A binder for this site on C1GALT1-specific chaperone 1-like protein, from Laurasiatheria, faces a mixed chemical problem. Aromatic and aliphatic side chains lie close to acidic and basic ones, so covering the nonpolar surface must be balanced against the cost of stripping water from charges. The binder is a nanobody (VHH), and both chains are numbered sequentially, without an antibody numbering scheme. All structures and binding outcomes here come from prediction, and none has been measured.

Target sequence: MRKTYQHVFEKHGDNYSWFFLAHPTTFAVIENLKYLLFTKDASQPFYLGHIATSGDLKYVTMKGGTVLSMEALKRLNSFLNKTKKCAEQRAFWELSADMQLAVCLKYVGVLAENAEDSEGRAIFNTKPIAHLIRETMSNNRQPVVEGCCSDMAVTFSGLTPQKMTVMMYGVYRLRAFGHYFNDTLIFLPPNGSEND

Starting nanobody: QVQLVESGGGLVQAGDSLRLACAASGITDENHYDGWFRQAPGKEREYIARILVDYGISYYADSVKGRYTISRDNAKNTAYLQMNSLKPEDTANYYCAAIEGSSRSDKEEYYDYWGQGTQVTVSS

Folding the sequences together gives this model.
């Protein structure tokens, strides 16, 4: 069973304004998430993340993390307390958990929404940064340092515990002497067994 | 006894629209998908579309995406295929089909029940 982490953000004056759900293999830059959400009104219904599709259904895949506003959650909880129509249909169990959430939210008028930076790059990523870089290099045969991934990315997913440690160190601990911080990535050595 | 009956086929001109219906009787609560297939003369049967019962999530083959729409009236146990912008290449015998249980497929061998077919002919 894969553990799911729930993270709850508060705005000034509120106990709970935003909810963030992520798998244990997801690295999340909470500061970037707060920045993304700072301009959004949690009293409006939001359901944000990496959009996946199955047929004509759009849903947020948990692989890239899931963000719900307080209003979205209030609507869902009120709906489920009064009726369980979305969960009591015979085909409900054909749906993945991510799709189950999406259809239930759709019953209350909350639709999945993608998040991109100003250059159209994904904020929520379902793959490790190294994998995304490799895909871009393989497709274009060009350096990807500037084009691969959003500077304001919130999640990268599918990480081993070792890769999580590398990302944590690179994002939060490593500092260049006499310089401003940058978002240069740190890659694992080819032989990871010597680093265990 | 499960029976599927197609209706709405016929002769139309290129560019026209046509709506097929598939009325089901005797179907159980285990029916999870309704689907449409077609077979042109001398060709193998081709998957077109399917729809998940209850939630209405629809799936389409690339050959018809954007032109065809599958829908379902769950109260009547009737599936529909709306075909727009028809081309002579769409001429075929159209079959509806149903899957019981949890199978999810665009392949005909997974469908448990089949209708007799309805002919659609598109003239230029």
């Amino acid at each position: 069973m894969r553990k799911t982490y729930q993270h709850v953000f508060e705005k000034h004056g509120d106990n709970y304004s935003w909810f963030f759900l992520a798998h244990p293999t997801t690295f999340a830059v909470i500061e970037n998430l707060k920045y993304l959400l700072f301009t959004k009104d949690a009293s409006q219904p939001f359901y944000l993340g990496h959009i996946a599709t199955s047929g004509d259904l759009k849903y947020v895949t948990m692989k890239g993390g899931t963000v719900l506003s307080m209003e979205a959650l209030k609507r869902l909880n009120s709906f489920l307390n009064k009726t369980k129509k979305c969960a009591e249909q015979r085909a409900f169990w054909e749906l993945s958990a991510d799709m189950q959430l999406a259809v239930c939210l759709k019953y209350v008028g909350v639709l999945a929404e993608n998040a991109e930076d100003s250059e159209g790059r994904a904020i929520f990523n379902t793959k490790p940064i190294a994998h995304l870089i490799r895909e871009t290099m393989s497709n274009n045969r060009q350096p990807v340092v500037e084009g691969c991934c959003s500077d304001m990315a919130v999640t990268f997913s599918g990480l081993t515990p070792q890769k999580m440690t590398v990302m944590m160190y690179g994002v939060y601990r490593l500092r260049a002497f006499g310089h401003y911080f940058n978002d240069t990535l740190i890659f694992l050595p080819p032989n990871g067994s010597e680093n265990d | 006894q499960v029976q599927l009956v197609e209706s709405g086929g016929g002769l139309v001109q290129a560019g026209d629209s046509l709506r097929l219906a598939c009325a089901a009787s005797g179907i159980t609560d285990e029916n999870h998908y309704d689907g449409w297939f077609r077979q042109a003369p001398g060709k193998e049967r081709e998957y077109i579309a399917r729809i998940l019962v209850d939630y209405g999530i629809s799936y389409y083959a690339d050959s018809v995406k954007g032109r065809y729409t599958i829908s379902r009236d769950n109260a009547k146990n009737t599936a529909y295929l709306q075909m727009n912008s028809l081309k002579p290449e769409d001429t075929a015998n159209y079959y509806c089909a149903a899957i019981e249980g949890s199978s999810r497929s665009d392949k005909e061998e997974y469908y448990d029940y089949w209708g007799q077919g309805t002919q659609v002919t598109v003239s230029s």

In the starting model, CDR2 supplies most of the contacts. Binder Tyr55 hydrogen-bonds to the backbone of target Cys86 and packs against Gln89, Ala91, Phe92, Leu95, Val103 and Tyr107. Binder Ile57, Ser58 and Tyr59 meet the target stretch from Ser54 to Leu57, while CDR1 reaches target Arg90 and Glu94. This design is the current lead as the mutations begin.

## Mutant 1: G56D/S102F

G56D/S102F is predicted to weaken binding. Binder Gly56 in CDR2 only grazes target Asp56, and Ser102 in CDR3 only grazes target Glu94. The mutations bring a carboxylate near one acid and a bulky ring near the other. Either might be unfavorable, but the mutant has no reliable pose in which to check.

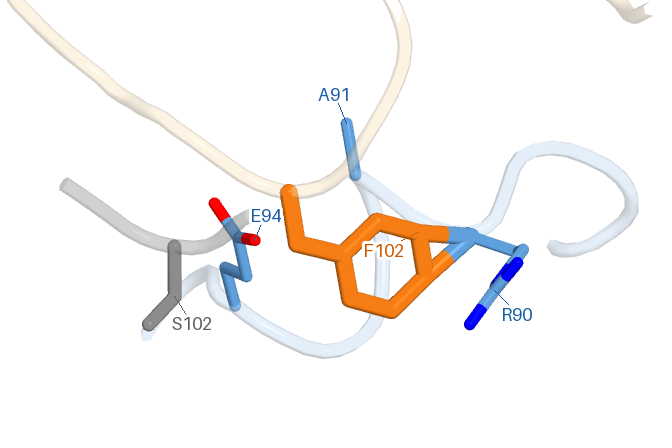
S102F is shown near target Arg90, Ala91 and Glu94, with the old side chain gray, the new one orange and target residues blue. The close-ups each come from a single predicted structure, whose polar contacts are dashed; a bond that most other predictions lack is treated as absent in the text.

## Mutant 2: G56D/D106E

With G56D/D106E, predicted affinity is lower. Binder Asp106 in CDR3 has no stable contact with the target, and glutamate merely extends its charge by a methylene. The complex cannot be modelled confidently. G56D is common to both mutants so far, but it has not been tested alone.

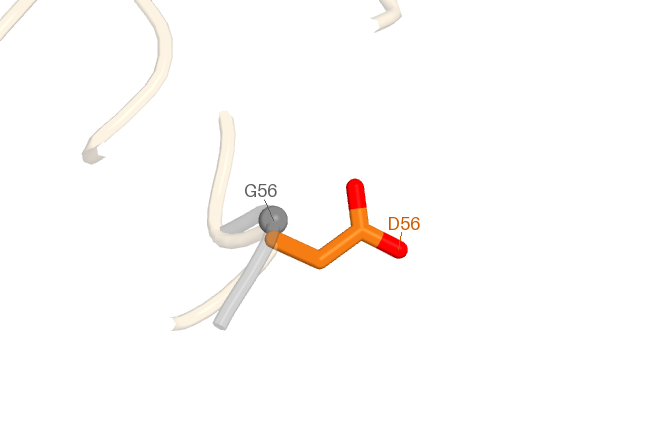
G56D is laid onto the earlier design's pose, with no target residue near enough to draw.

## Mutant 3: D54R/Y55F

D54R/Y55F is predicted to be damaging. In CDR2, binder Asp54 packs against target Gln89, forms a salt bridge with Arg90 and hydrogen-bonds to the backbone of Arg90 and Ala91. Arginine reverses that charge, while phenylalanine at 55 lacks the hydroxyl that can reach the target Cys86 backbone. Both are plausible costs, and no dependable pose emerges to separate them.

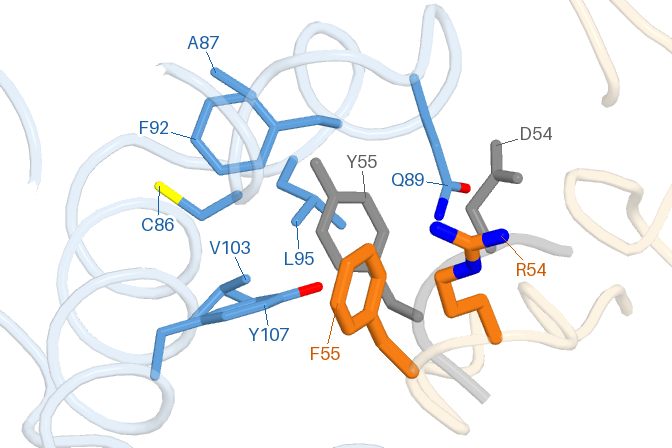
D54R and Y55F are shown with target residues including Cys86, Gln89, Phe92 and Tyr107.

## Mutant 4: D54L/Y59F

Predicted binding is reduced for D54L/Y59F. Leucine replaces the carboxylate at binder position 54 with a branched hydrocarbon. Binder Tyr59, also in CDR2, lies against target Ser54 and Gly55 and hydrogen-bonds to Ser54, a bond that phenylalanine's side chain cannot make. The mutant's placement is uncertain, so neither mutation can be singled out.

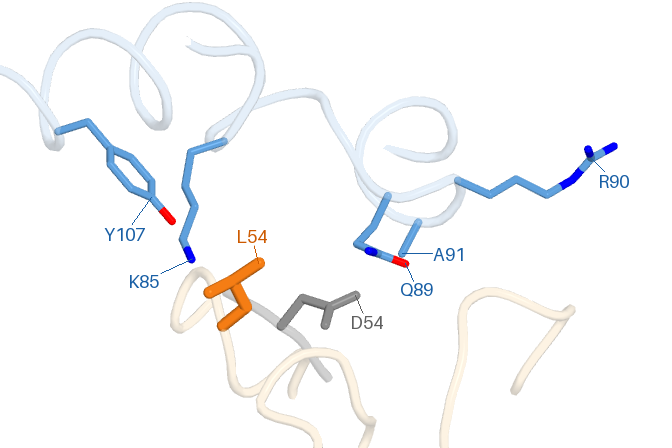
D54L is shown near target Gln89, Arg90 and Ala91.

## Mutant 5: S58R/R104N

S58R/R104N is predicted to strengthen binding. Binder Ser58 in CDR2 hydrogen-bonds to target Asp56 through both backbone and side chain. Arg58 keeps the backbone bonds, packs against Asp56 and replaces the side-chain hydrogen bond with a salt bridge. In CDR3, Arg104 only brushes target Glu94, and Asn104 makes no lasting contact.

Elsewhere, binder Tyr55 gains packing against target Cys86, while binder His32 loses Glu94 and Leu52 loses its packing on Ala91. The new charge pair is an attractive explanation, although the two mutations are not tested separately. This mutant becomes the current lead.

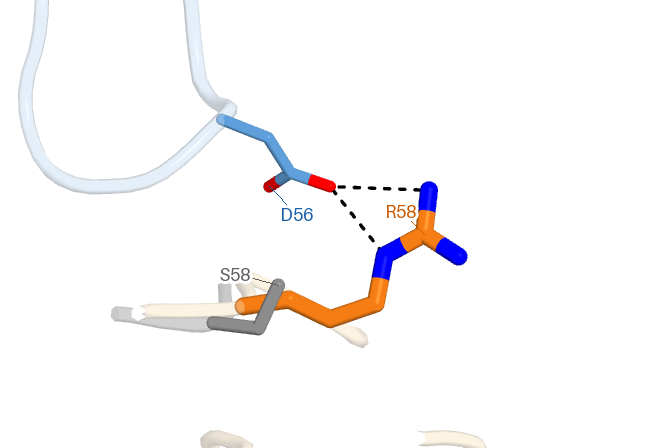
S58R is shown with target Asp56.

## Mutant 6: L52P/I57R

For L52P/I57R, predicted affinity is much lower. Binder Leu52 now makes only glancing contact with target Ala91 and Leu95, but proline removes a backbone NH and could distort CDR2. Binder Ile57 rests against target Leu57, a hydrophobic pairing that a charged arginine may suit poorly. These remain inferences, since the model finds no convincing pose.

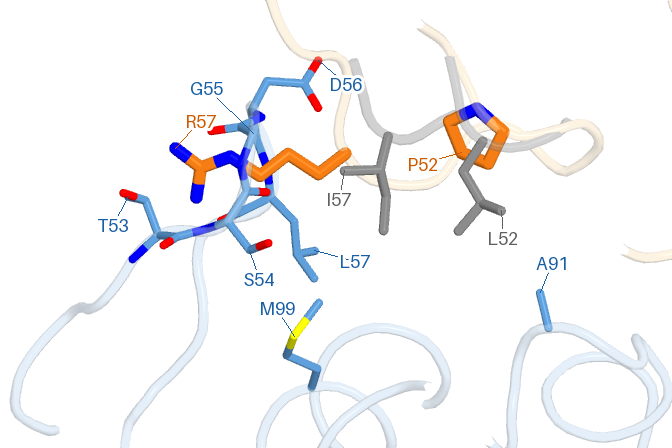
L52P and I57R are laid onto the earlier design's pose, near target residues including Asp56, Leu57 and Ala91.

## Mutant 7: D29E/S102E

D29E/S102E is predicted to be very damaging. Binder Asp29 in CDR1 has no consistent target partner, whereas Ser102 packs against target Glu94 in the current lead. Glutamate at 102 would put like charges together. Repulsion is a reasonable guess, but the pose is unresolved and D29E may contribute.

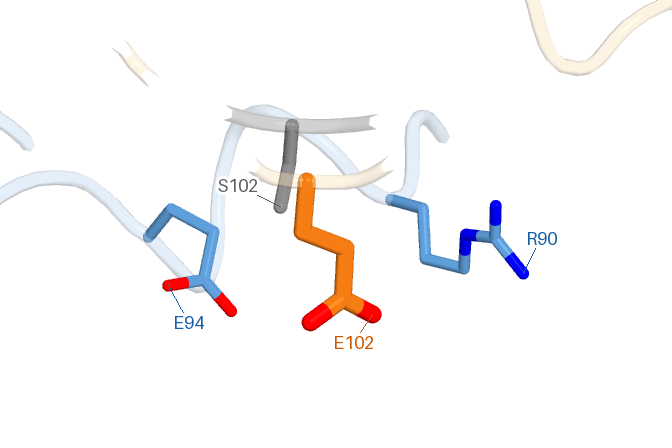
S102E is shown beside target Arg90 and Glu94.

## Mutant 8: Y59R

Y59R alone is predicted to weaken binding greatly. Binder Tyr59 offers a flat ring to target Ser54 and Gly55, along with a hydrogen bond to Ser54. The arginine mutant yields no trustworthy pose, which suggests that a flexible cation cannot replace that combination. An acid nearby, target Asp56, is apparently not enough to make arginine suitable here.

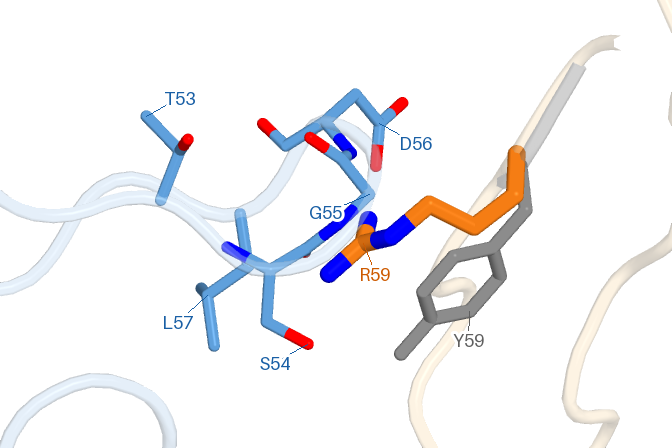
Y59R is laid onto the earlier design's pose, beside target residues including Ser54, Gly55 and Asp56.

## Mutant 9: D54A

Predicted binding is improved by D54A. In the model of the current lead, binder Asp54 only packs against target Gln89, without the salt bridge and hydrogen bonds seen at the start. Alanine keeps that packing. The contacts therefore do not explain the gain, but removing a carboxylate with no steady partner may lower the cost of shedding water. Alanine also avoids the bulk of the arginine and leucine tried earlier. D54A is carried into the current lead.

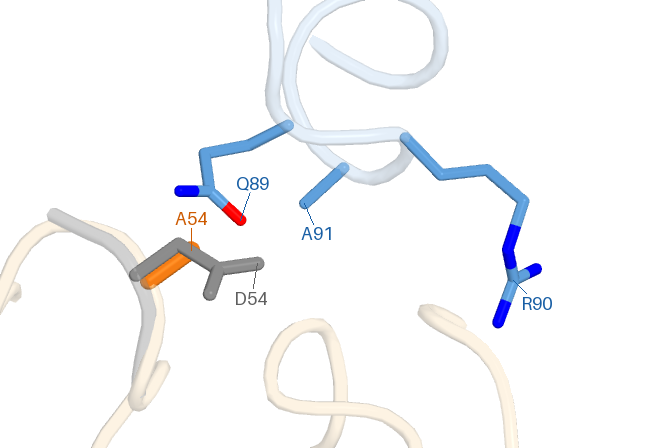
D54A is shown with target Gln89, Arg90 and Ala91.

## Mutant 10: N31L/G56D

N31L/G56D is predicted to be advantageous. Binder position 31 in CDR1 makes no sustained target contact as either asparagine or leucine, and binder Asp56 skims target Asp56 just as glycine does. Nothing in these contacts accounts for the gain, though an effect on loop shape is possible.

G56D also appears in mutants 1 and 2, with different partners and a different background, so their losses cannot be read as a general rule against it. Both mutations join the current lead.

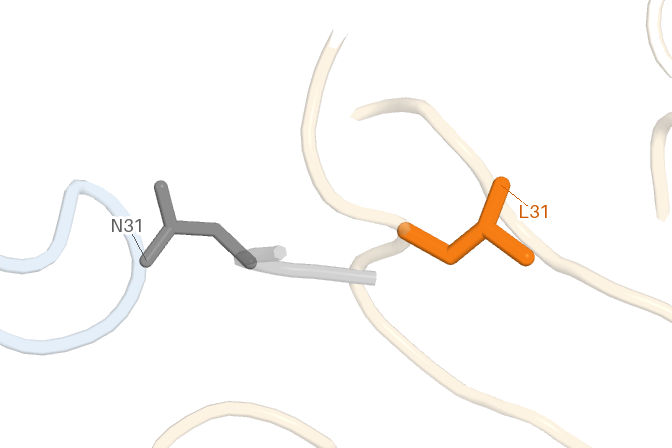
N31L is shown with the old binder laid onto the new pose and no target residue close enough to draw.

## Mutant 11: A54P/S105T

With A54P/S105T, predicted binding is sharply reduced. Binder Pro54 still packs against target Gln89, and CDR3 position 105 has no regular contact as serine or threonine. However, binder Tyr55 loses its packing against target Ala91 and Leu95, and the backbone of binder Glu100 loses a hydrogen bond to Arg90. A new hydrogen bond from binder Ser102 to target Glu94 apparently fails to compensate. Proline may be disturbing the neighboring tyrosine.

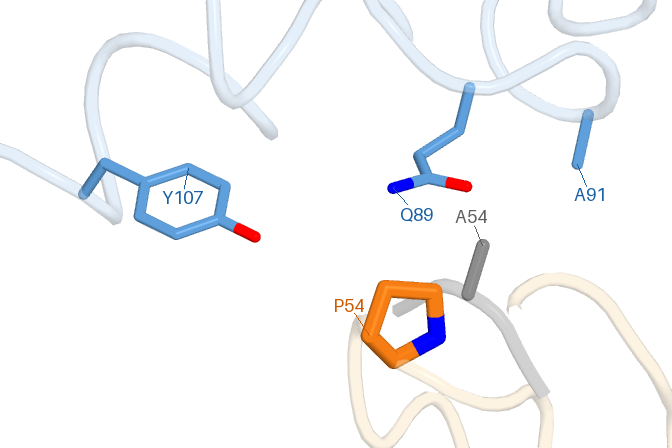
A54P is shown with target Gln89, Ala91 and Tyr107.

## Mutant 12: A54P/S102F

A54P/S102F is predicted to weaken binding substantially. Binder Pro54 retains target Gln89, and Phe102 packs against both Arg90 and Glu94, where serine reaches only Glu94. Yet the pose shifts, binder Tyr55 loses Gln89 and Ala91, and the bond from binder Glu100 to target Arg90 disappears. More contact at one position need not make a better interface.

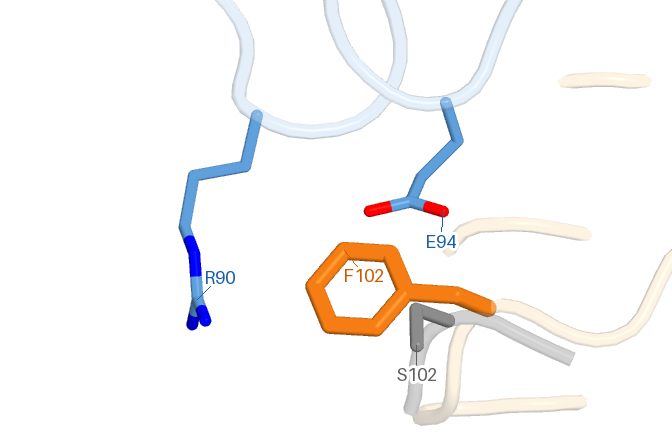
S102F is shown with target Arg90 and Glu94.

## Mutant 13: A54P/K107S

Predicted affinity is far lower for A54P/K107S. Binder position 107 in CDR3 has no persistent target contact before or after losing its charge, and Pro54 again packs against target Gln89. Binder Glu30 gains a hydrogen bond to the target Arg90 backbone, while Tyr55 loses Gln89. In each A54P pairing, some of the tyrosine's packing is lost.

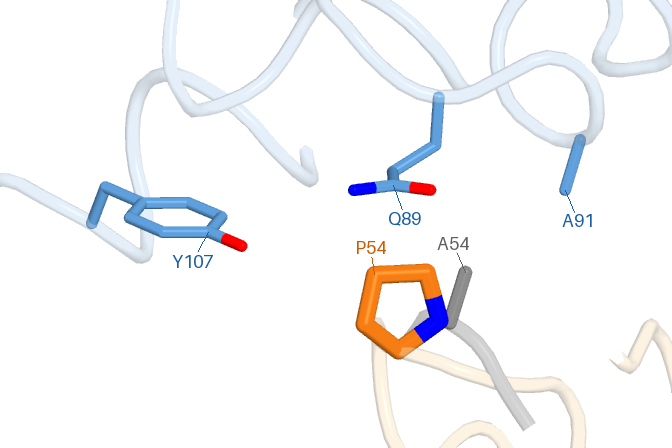
A54P is shown near target Gln89, Ala91 and Tyr107.

## Mutant 14: L52P/Y55F

L52P/Y55F is predicted to be severely damaging. Proline constrains the backbone where binder Leu52 lightly touches target Ala91 and Leu95. Phenylalanine keeps a ring at 55 but gives up the hydroxyl available to target Cys86. No credible pose results. Each mutation has now appeared in two unfavorable pairs, which casts suspicion on both without isolating either.

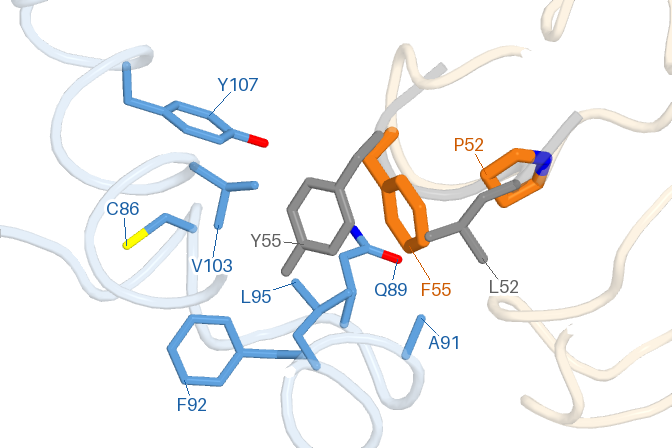
L52P and Y55F are laid onto the earlier design's pose, with target residues including Cys86, Ala91, Phe92 and Leu95.

## Mutant 15: A54P

On its own, A54P gives much lower predicted affinity. Proline packs against target Gln89 as alanine does, so the contacts offer no explanation. The likely cost lies in the backbone, where proline restricts rotation and removes an NH just before binder Tyr55. This mutation could suffice to explain the losses in mutants 11 to 13, leaving the effects of its partners unknown.

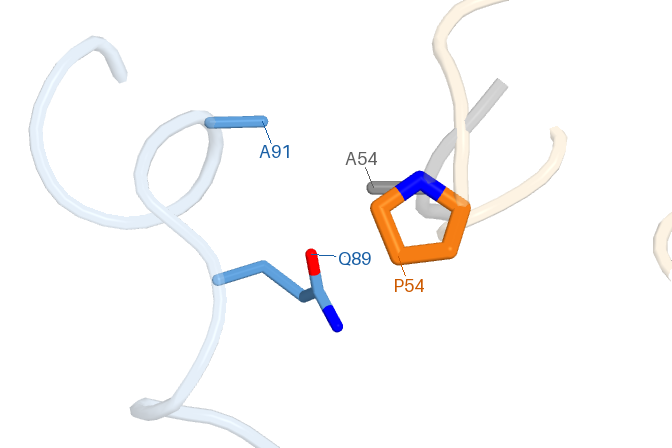
A54P is shown beside target Gln89 and Ala91.

## The resulting design

The best design overall is mutant 10, which carries N31L/D54A/G56D/S58R/R104N. Its predicted binding is much better than that of the starting nanobody, and its interface is modelled with moderate confidence.

Final nanobody: QVQLVESGGGLVQAGDSLRLACAASGITDELHYDGWFRQAPGKEREYIARILVAYDIRYYADSVKGRYTISRDNAKNTAYLQMNSLKPEDTANYYCAAIEGSSNSDKEEYYDYWGQGTQVTVSS

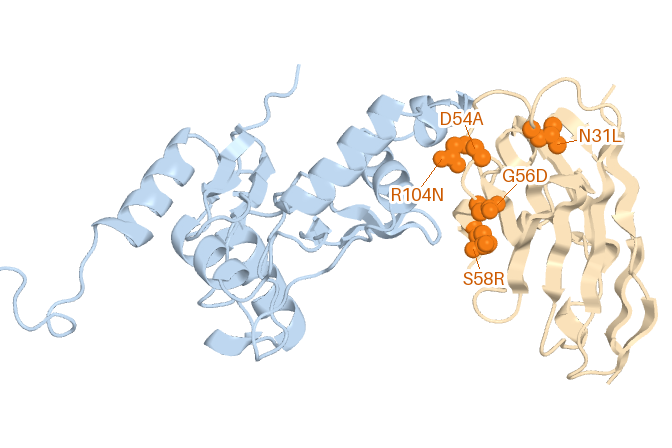
The whole final complex is shown with the target pale blue, the binder pale orange and the side chains that differ from the start as orange spheres.

## What this target wants

The predictions favor an interface carried by CDR2. Binder Tyr55 sets an aromatic ring among target Gln89, Ala91, Phe92, Leu95, Val103 and Tyr107 and hydrogen-bonds to the Cys86 backbone. Before it, position 54 does best with a small, neutral alanine. After it, the favored design has hydrophobic Ile57 against target Leu57, positively charged Arg58 paired with target Asp56, and Tyr59 over target Ser54 and Gly55. At the edges, binder His32 meets target Ala91, the Glu100 backbone bonds to Arg90, and a small Ser102 rests against Glu94.

The clearest things to avoid are proline at binder position 54 and arginine at 59, each predicted to be very damaging alone. With less certainty, because they are tested only in pairs, the predictions also disfavor proline at 52, large side chains at 54, arginine at 57, glutamate or phenylalanine at 102, and removing the hydroxyl from either Tyr55 or Tyr59.